# Fitting an antibody Fv to a cold-shock protein

A tryptophan on one of its beta strands is the landmark of this site on the cold-shock protein. Around it lie more aromatic rings, a loop carrying threonines and a lysine, and a helix with a glutamate.

Target sequence: MATGTVKWFNTTKGYGFIQPDGGGKDVFVHASAVERAGMGPLQEGQRIQFEEARDQRTGKTAASDLQAV

Starting Fv: VH: QVQLQESGPGLVKPSQTLSLTCSFSGFSLSASDSSVGWIRQPSGKGLEWLAHIYRKNKKVYNPSLKSRLTISKDTSKNQVSLKITSVTAADTAVYFCAHTGGDIPVMAYWGQGTLVTVSS VL: DIQMTQSTSSLSASVGDRVTITCRASQSVKEGLNWYQQKPGKAVKLLIYYISNLLSGVPSRFSGSGSGTDYTLTISSLQQEDFATYFCQQDLNDVDTFGQGTKLEIK

Here is the predicted structure of the unmutated complex.
């Protein structure tokens, strides 16, 4: 479980980015993951806990299991 | 494996409506995260984005062409369609559909394109 | 409207060269900057998404950088298969916009 800060979130396109506290590449987050966590749209600067899930077909990771801090 | 295939008329006369279909395999349009866009490329020119249909049926159009464009999704057929009304020779192009993949919110999957020629 | 400008329409280089292709936005696109490759008769391929993330299968000689309004795609050691047209694209807002493309040719 990692923690980070929401960099931005676009509600029309249904995604945004989280900047991890430990550095490294920003992690994208789908609106569907936000909805599964029972949260409203993410806000820039919002603190959030998340797991990284890798899609083996594309090799890309996304935030999952979102929790408020 | 996600695959996209454009289908179109090949030849359309000026002033008519151009209809295009993008058919998908390897995923379902009813799966909530994906979005589909249409992009065209006139011969020897760059890429011009036309329209996107996002999750929850949100539609966005290129503002310079908005009055002539209609995008729609048919989840039962696993298809996305684009109509362009009142075509002219300026609408002659290769037309691509592209898909964001659900896991990548960028157009990671593109069709091979279909050529449409507007000619009398 | 956010306009994307690739000021160089074509660029000549030799195999082994370091090549830089630039893209300028009319306003900040934040992380919403992507790079695509197109070879004649081939499908358009996504190379780099959100400024600097390589799509799986894209060779590590490709890299992206930039911020604000100025972005670059770099090929550290040009290979024969890299001769193509490269497009930047913004997707920050609801309206997607492509640059006009930079054709990379054999010198």

All structures and binding changes here come from computation, with nothing measured at the bench. Numbering runs sequentially along each chain rather than following an antibody scheme. Binder residues are marked heavy-chain or light-chain, and unmarked residues belong to the target. Each candidate is compared with the baseline, the best design so far.

## The aromatic face around W8 and Y15

The first candidate combines heavy-chain P105L with light-chain E31Q+N93T. The proline rests on Y15 and F28, and the asparagine's backbone bonds to K13. The glutamate pairs with K7 and hydrogen-bonds to W8, but sits near the acidic D26. Predicted binding shows a gain, so this becomes the baseline. Leucine also reaches H30, threonine keeps the backbone bond, and glutamine bonds to both W8 and D26 while touching F17. Turning a repulsion into a hydrogen bond may be worth the lost salt bridge, though no substitution is isolated.

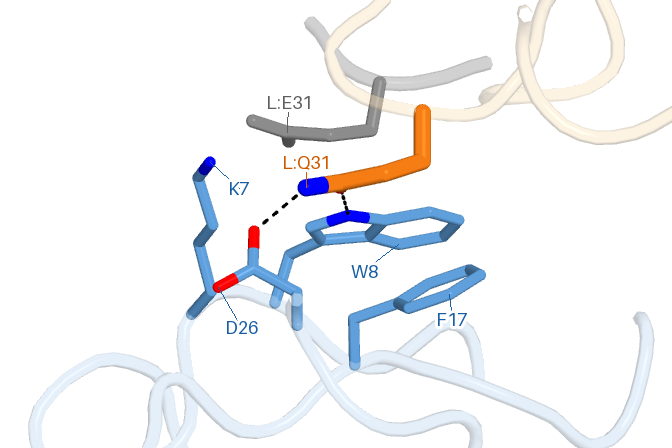
Light-chain E31Q, with the old side chain gray, the new one orange, and target K7, W8, F17 and D26 blue. Each close-up shows one of several predicted models, with close polar atoms joined by dashes; a bond that most other predictions lack is treated as absent in the text.

Next comes heavy-chain L105Y+Y109Q with light-chain Q31I+Y50L. This replaces the new leucine and glutamine, a heavy-chain tyrosine with no steady contact, and a light-chain tyrosine covering Y15, F17 and F28. The modelled interface is plausibly far less stable. No reliable pose emerges, so contacts cannot explain the loss.

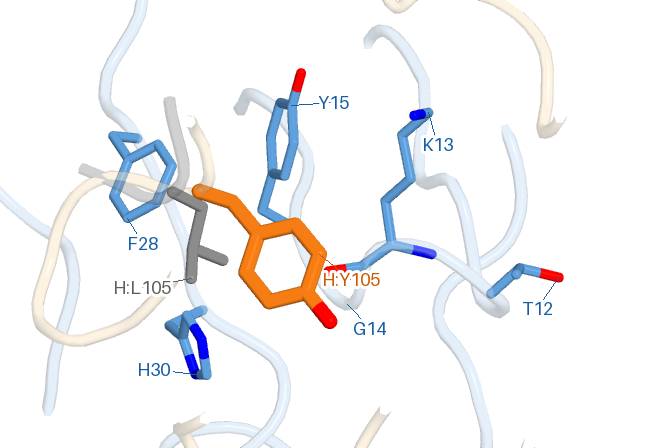
Heavy-chain L105Y near target Y15, F28 and H30.

Light-chain Y50I changes only the tyrosine over Y15, F17 and F28. With it, engagement is predicted to be impaired. Isoleucine misses F28, and light-chain Q31 loses its hold on W8 and F17. A short, branched side chain probably cannot span this patch.

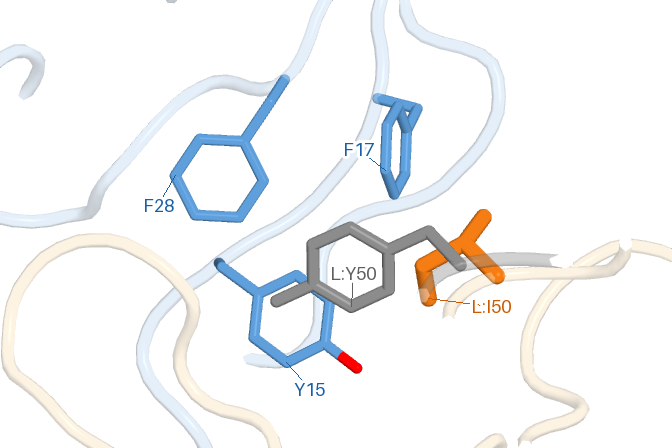
Light-chain Y50I with target Y15, F17 and F28.

Light-chain G32A+L92Y alters a glycine that grazes W8 and Y15, and a leucine lying against W8. The variant is expected to gain affinity and is carried forward. Both new side chains contact W8, and tyrosine keeps the leucine's backbone bond to N10. The added methyl group and ring may together enclose the tryptophan more snugly.

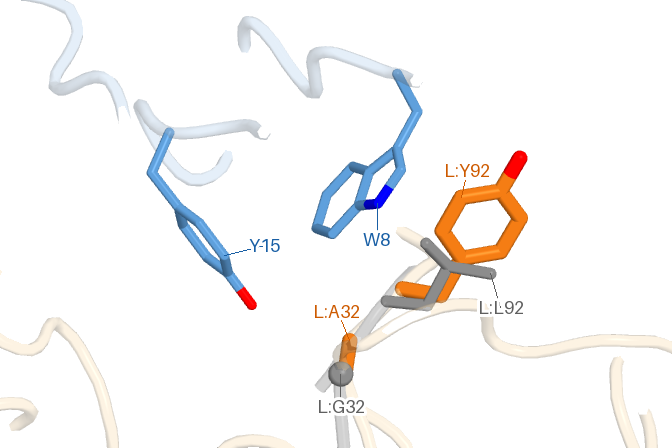
Light-chain G32A+L92Y beside target W8 and Y15.

## The helix, the T12 loop and the rim of W8

Heavy-chain R55W, replacing an arginine paired with E35, comes with light-chain Q31E+A32G+Y92L, which returns the residues around W8 to their starting identities. The combination is likely a large setback. Tryptophan only brushes T12 and E35, glycine gives up most of the contact with W8, and glutamate regains the K7 salt bridge but faces D26 again. Either chain could account for the damage.

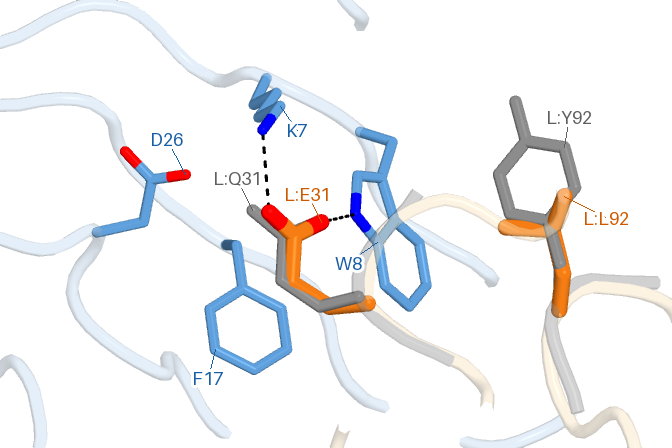
Light-chain Q31E+Y92L among target K7, W8, F17 and D26.

Heavy-chain V60S plus light-chain T93D replaces a valine that skims T12 and a threonine whose backbone bonds to K13. Computed binding comes out level with the baseline, which stays. Serine finds no steady partner, and aspartate keeps the bond, as is reasonable for one made by the main chain.

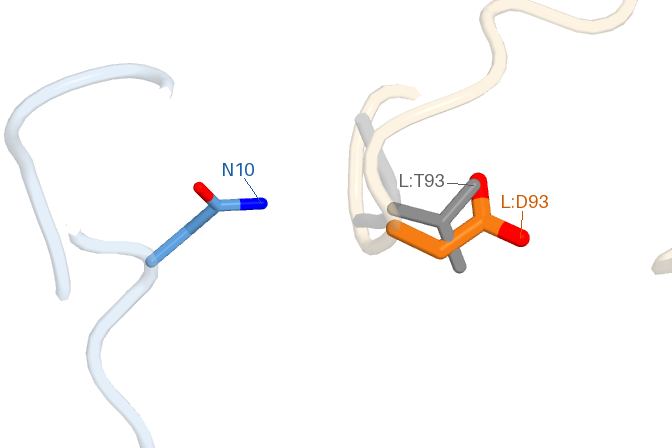
Light-chain T93D near target N10.

Heavy-chain Y54W enlarges a tyrosine that lies against T12 and K13 and hydrogen-bonds to the latter. The interface is predicted to be less stable. Tryptophan retains only the packing against K13, and light-chain Q31 slips from K7 and W8. The bulkier ring, lacking a hydroxyl, seems a poorer match for this polar loop.

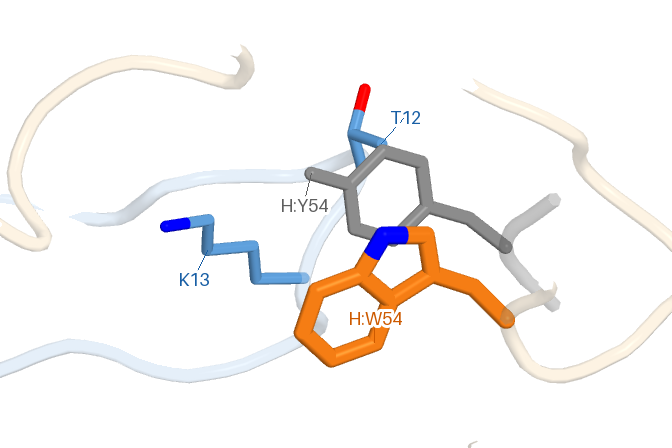
Heavy-chain Y54W with target T12 and K13.

Light-chain Q31E+A32G+T93N changes the glutamine bonded to W8 and D26, the alanine on W8 and the threonine by K13. If the binder takes these on, its modelled engagement will likely suffer. Asparagine preserves the backbone bond, so suspicion falls on glutamate's charge near D26, glycine's missing methyl group, or both.

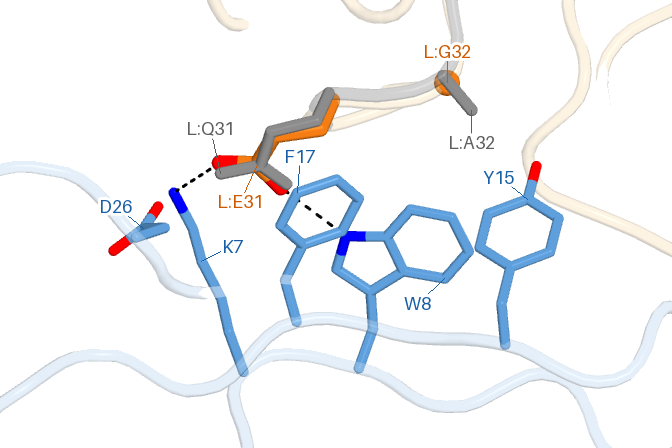
Light-chain Q31E+A32G with target K7, W8, Y15, F17 and D26.

## Between the lysines K13 and K60

Heavy-chain I104L joins light-chain K30F+A32F+D91E. The isoleucine touches K60, the lysine and alanine flank W8, and that lysine also pairs with E44. The aspartate forms a salt bridge with K13 and a hydrogen bond with Y15. This variant is predicted to lose a great deal of affinity. It cannot be placed with confidence, so crowding around W8 is only a guess.

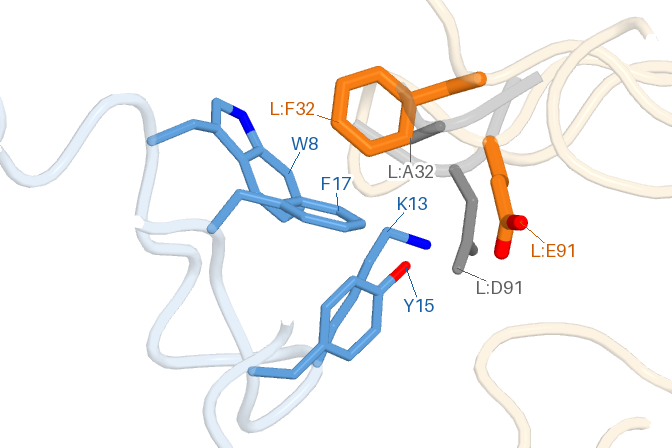
Light-chain A32F+D91E near target W8, K13, Y15 and F17.

Heavy-chain I104Q puts a polar residue in place of the isoleucine against K60. It is likely a wash and is not kept. Glutamine still meets K60, reaches F28 and bonds to the T61 backbone. Those additions may merely repay the cost of stripping water from an amide.

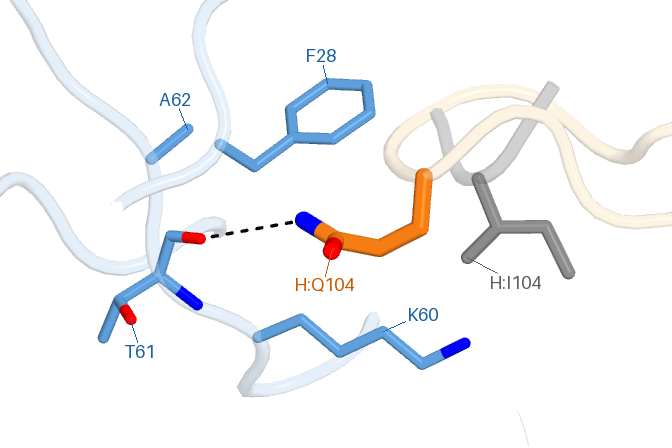
Heavy-chain I104Q with target F28, K60, T61 and A62.

Heavy-chain D33P comes with light-chain Q31L+Y50R+Y92T. The aspartate touches H30, the glutamine bonds to W8 and D26, and the tyrosines cover the Y15 patch and W8 respectively. Predicted binding shows a large loss. Proline stays on H30, but leucine cannot make glutamine's hydrogen bonds, arginine misses Y15, and threonine leaves W8. Reduced coverage of the aromatic face is a plausible cause, with no single culprit established.

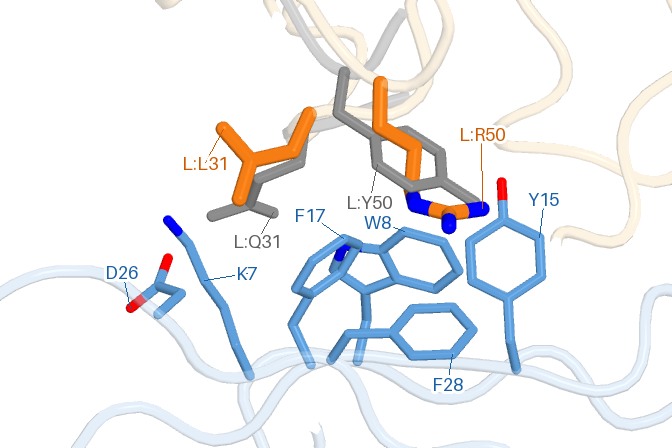
Light-chain Q31L+Y50R with target W8, Y15, F17, D26 and F28.

Light-chain D96Q neutralizes an aspartate paired with K13. The computed interface is about as stable as before, and the baseline stands. Glutamine hardly reaches K13, suggesting this salt bridge is dispensable, perhaps because light-chain D91 also pairs with that lysine.

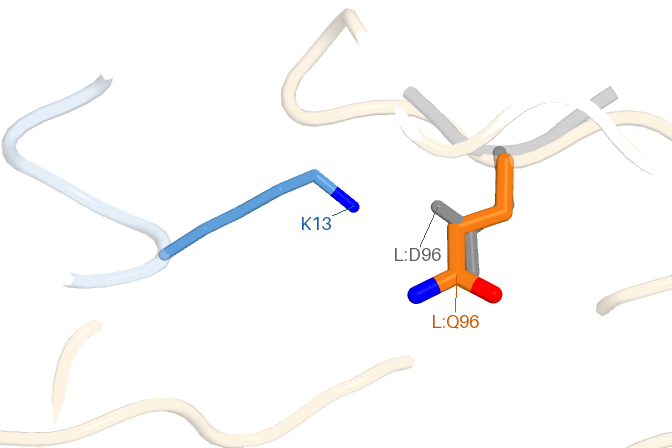
Light-chain D96Q beside target K13.

Heavy-chain K58H plus light-chain D91W replaces a lysine on T12 and the aspartate holding K13 and Y15. Engagement is expected to be severely impaired. Histidine scarcely meets T12, while tryptophan contacts W8, Y15 and F17. The pose shifts, and heavy-chain Y54 loses its T12 packing and K13 bond. The new aromatic contacts may come at the expense of the overall fit.

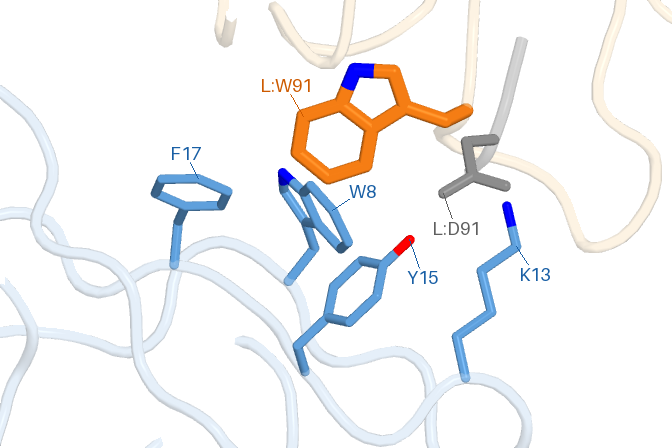
Light-chain D91W among target W8, K13, Y15 and F17.

Light-chain D96Y revisits the other aspartate paired with K13. The variant is predicted to lose affinity. Tyrosine lies against the lysine, and heavy-chain Y54 loses its hydrogen bond there. Since glutamine is tolerated, bulk is a likelier problem than the missing charge.

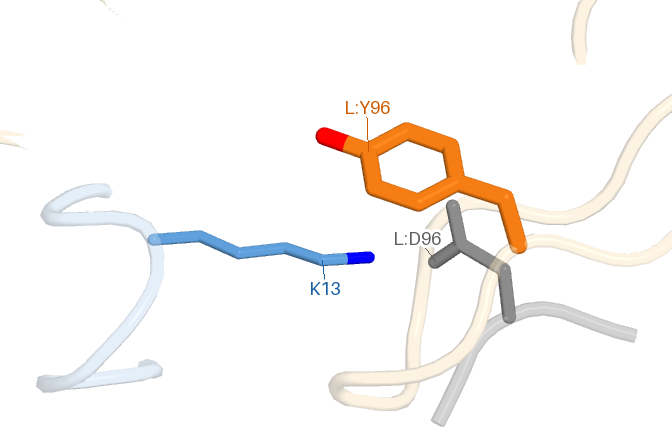
Light-chain D96Y beside target K13.

## From E35 across to the F17 patch

Heavy-chain D33Y replaces a CDR-H1 aspartate resting on H30. It is likely an improvement and enters the baseline. Tyrosine extends to G14 and A31 and hydrogen-bonds to E35, while heavy-chain G102 regains a backbone bond to H30. A neutral ring tipped with a hydroxyl appears to suit the acidic helix, even though heavy-chain K56 loses its salt bridge to E35.

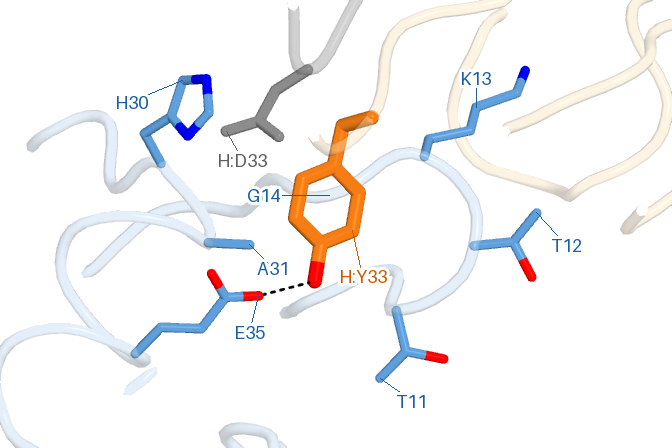
Heavy-chain D33Y with target G14, H30, A31 and E35.

Heavy-chain R55K swaps an arginine that now only grazes E35. Modelled binding is on a par with the baseline, so arginine stays. Lysine makes no lasting contact, consistent with this position contributing little at this stage.

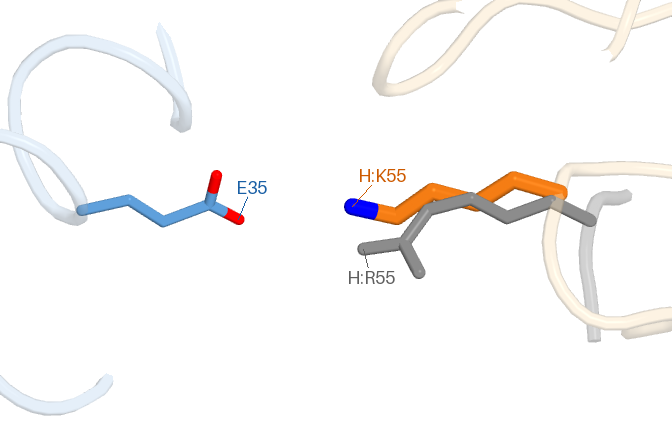
Heavy-chain R55K near target E35.

Heavy-chain N57D+T100A accompanies light-chain Y50R+N53D. Neither heavy-chain residue has a steady contact, while the tyrosine covers Y15, F17 and F28 and the light-chain asparagine touches K60. The predicted interface is more stable, and all four substitutions are kept. The heavy-chain positions remain out of contact, arginine spans the whole patch this time, and light-chain D53 sits against K60. Cation–π attraction and a negative charge near the lysine could both help, but their shares are unknown.

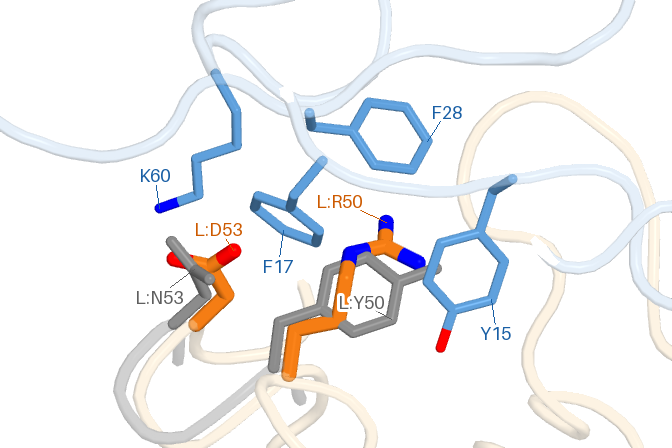
Light-chain Y50R+N53D with target Y15, F17, F28 and K60.

Heavy-chain G102N joins light-chain A32H+R50L+T93R. The glycine and threonine make backbone bonds to H30 and K13 respectively, the alanine touches W8, and the arginine covers the aromatic patch. Engagement is predicted to fall sharply. Asparagine keeps the H30 bond and histidine adds Y15 and F17, but leucine reaches only F17 and the new arginine loses the K13 bond. Those losses may outweigh the additions.

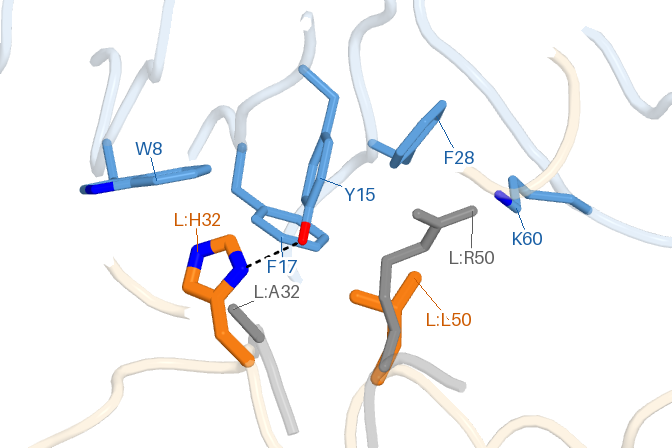
Light-chain A32H+R50L with target W8, Y15, F17, F28 and K60.

## The interface as a whole

The best design carries heavy-chain D33Y+N57D+T100A+P105L and light-chain E31Q+G32A+Y50R+N53D+L92Y+N93T. Its interface is modelled with confidence, and it is predicted to bind far better than the starting Fv.

Final sequence: VH: QVQLQESGPGLVKPSQTLSLTCSFSGFSLSASYSSVGWIRQPSGKGLEWLAHIYRKDKKVYNPSLKSRLTISKDTSKNQVSLKITSVTAADTAVYFCAHAGGDILVMAYWGQGTLVTVSS VL: DIQMTQSTSSLSASVGDRVTITCRASQSVKQALNWYQQKPGKAVKLLIYRISDLLSGVPSRFSGSGSGTDYTLTISSLQQEDFATYFCQQDYTDVDTFGQGTKLEIK

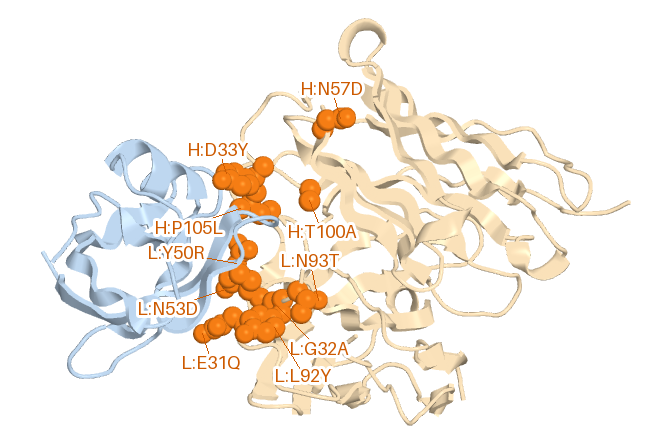
The final complex, with the target pale blue, the binder pale orange, and side chains that differ from the start as orange spheres.

The predictions favor a binder that covers the aromatic face closely. Around W8, that means a neutral hydrogen-bonding side chain at light-chain 31, a small alanine at light-chain 32 and a tyrosine at light-chain 92. Light-chain 50 should span Y15, F17 and F28, as tyrosine does and arginine can, with leucine at heavy-chain 105 against Y15 and H30. Most of these preferences come from grouped substitutions.

The clearest individual gain is tyrosine at heavy-chain 33, reaching the helix and E35. At the T12 loop, the predictions prefer tyrosine to tryptophan at heavy-chain 54. They also support keeping light-chain D91, although it is only ever changed alongside other residues.

The choices they disfavor are a negative charge facing D26, branched aliphatic residues at light-chain 50, and extra aromatic bulk around K13.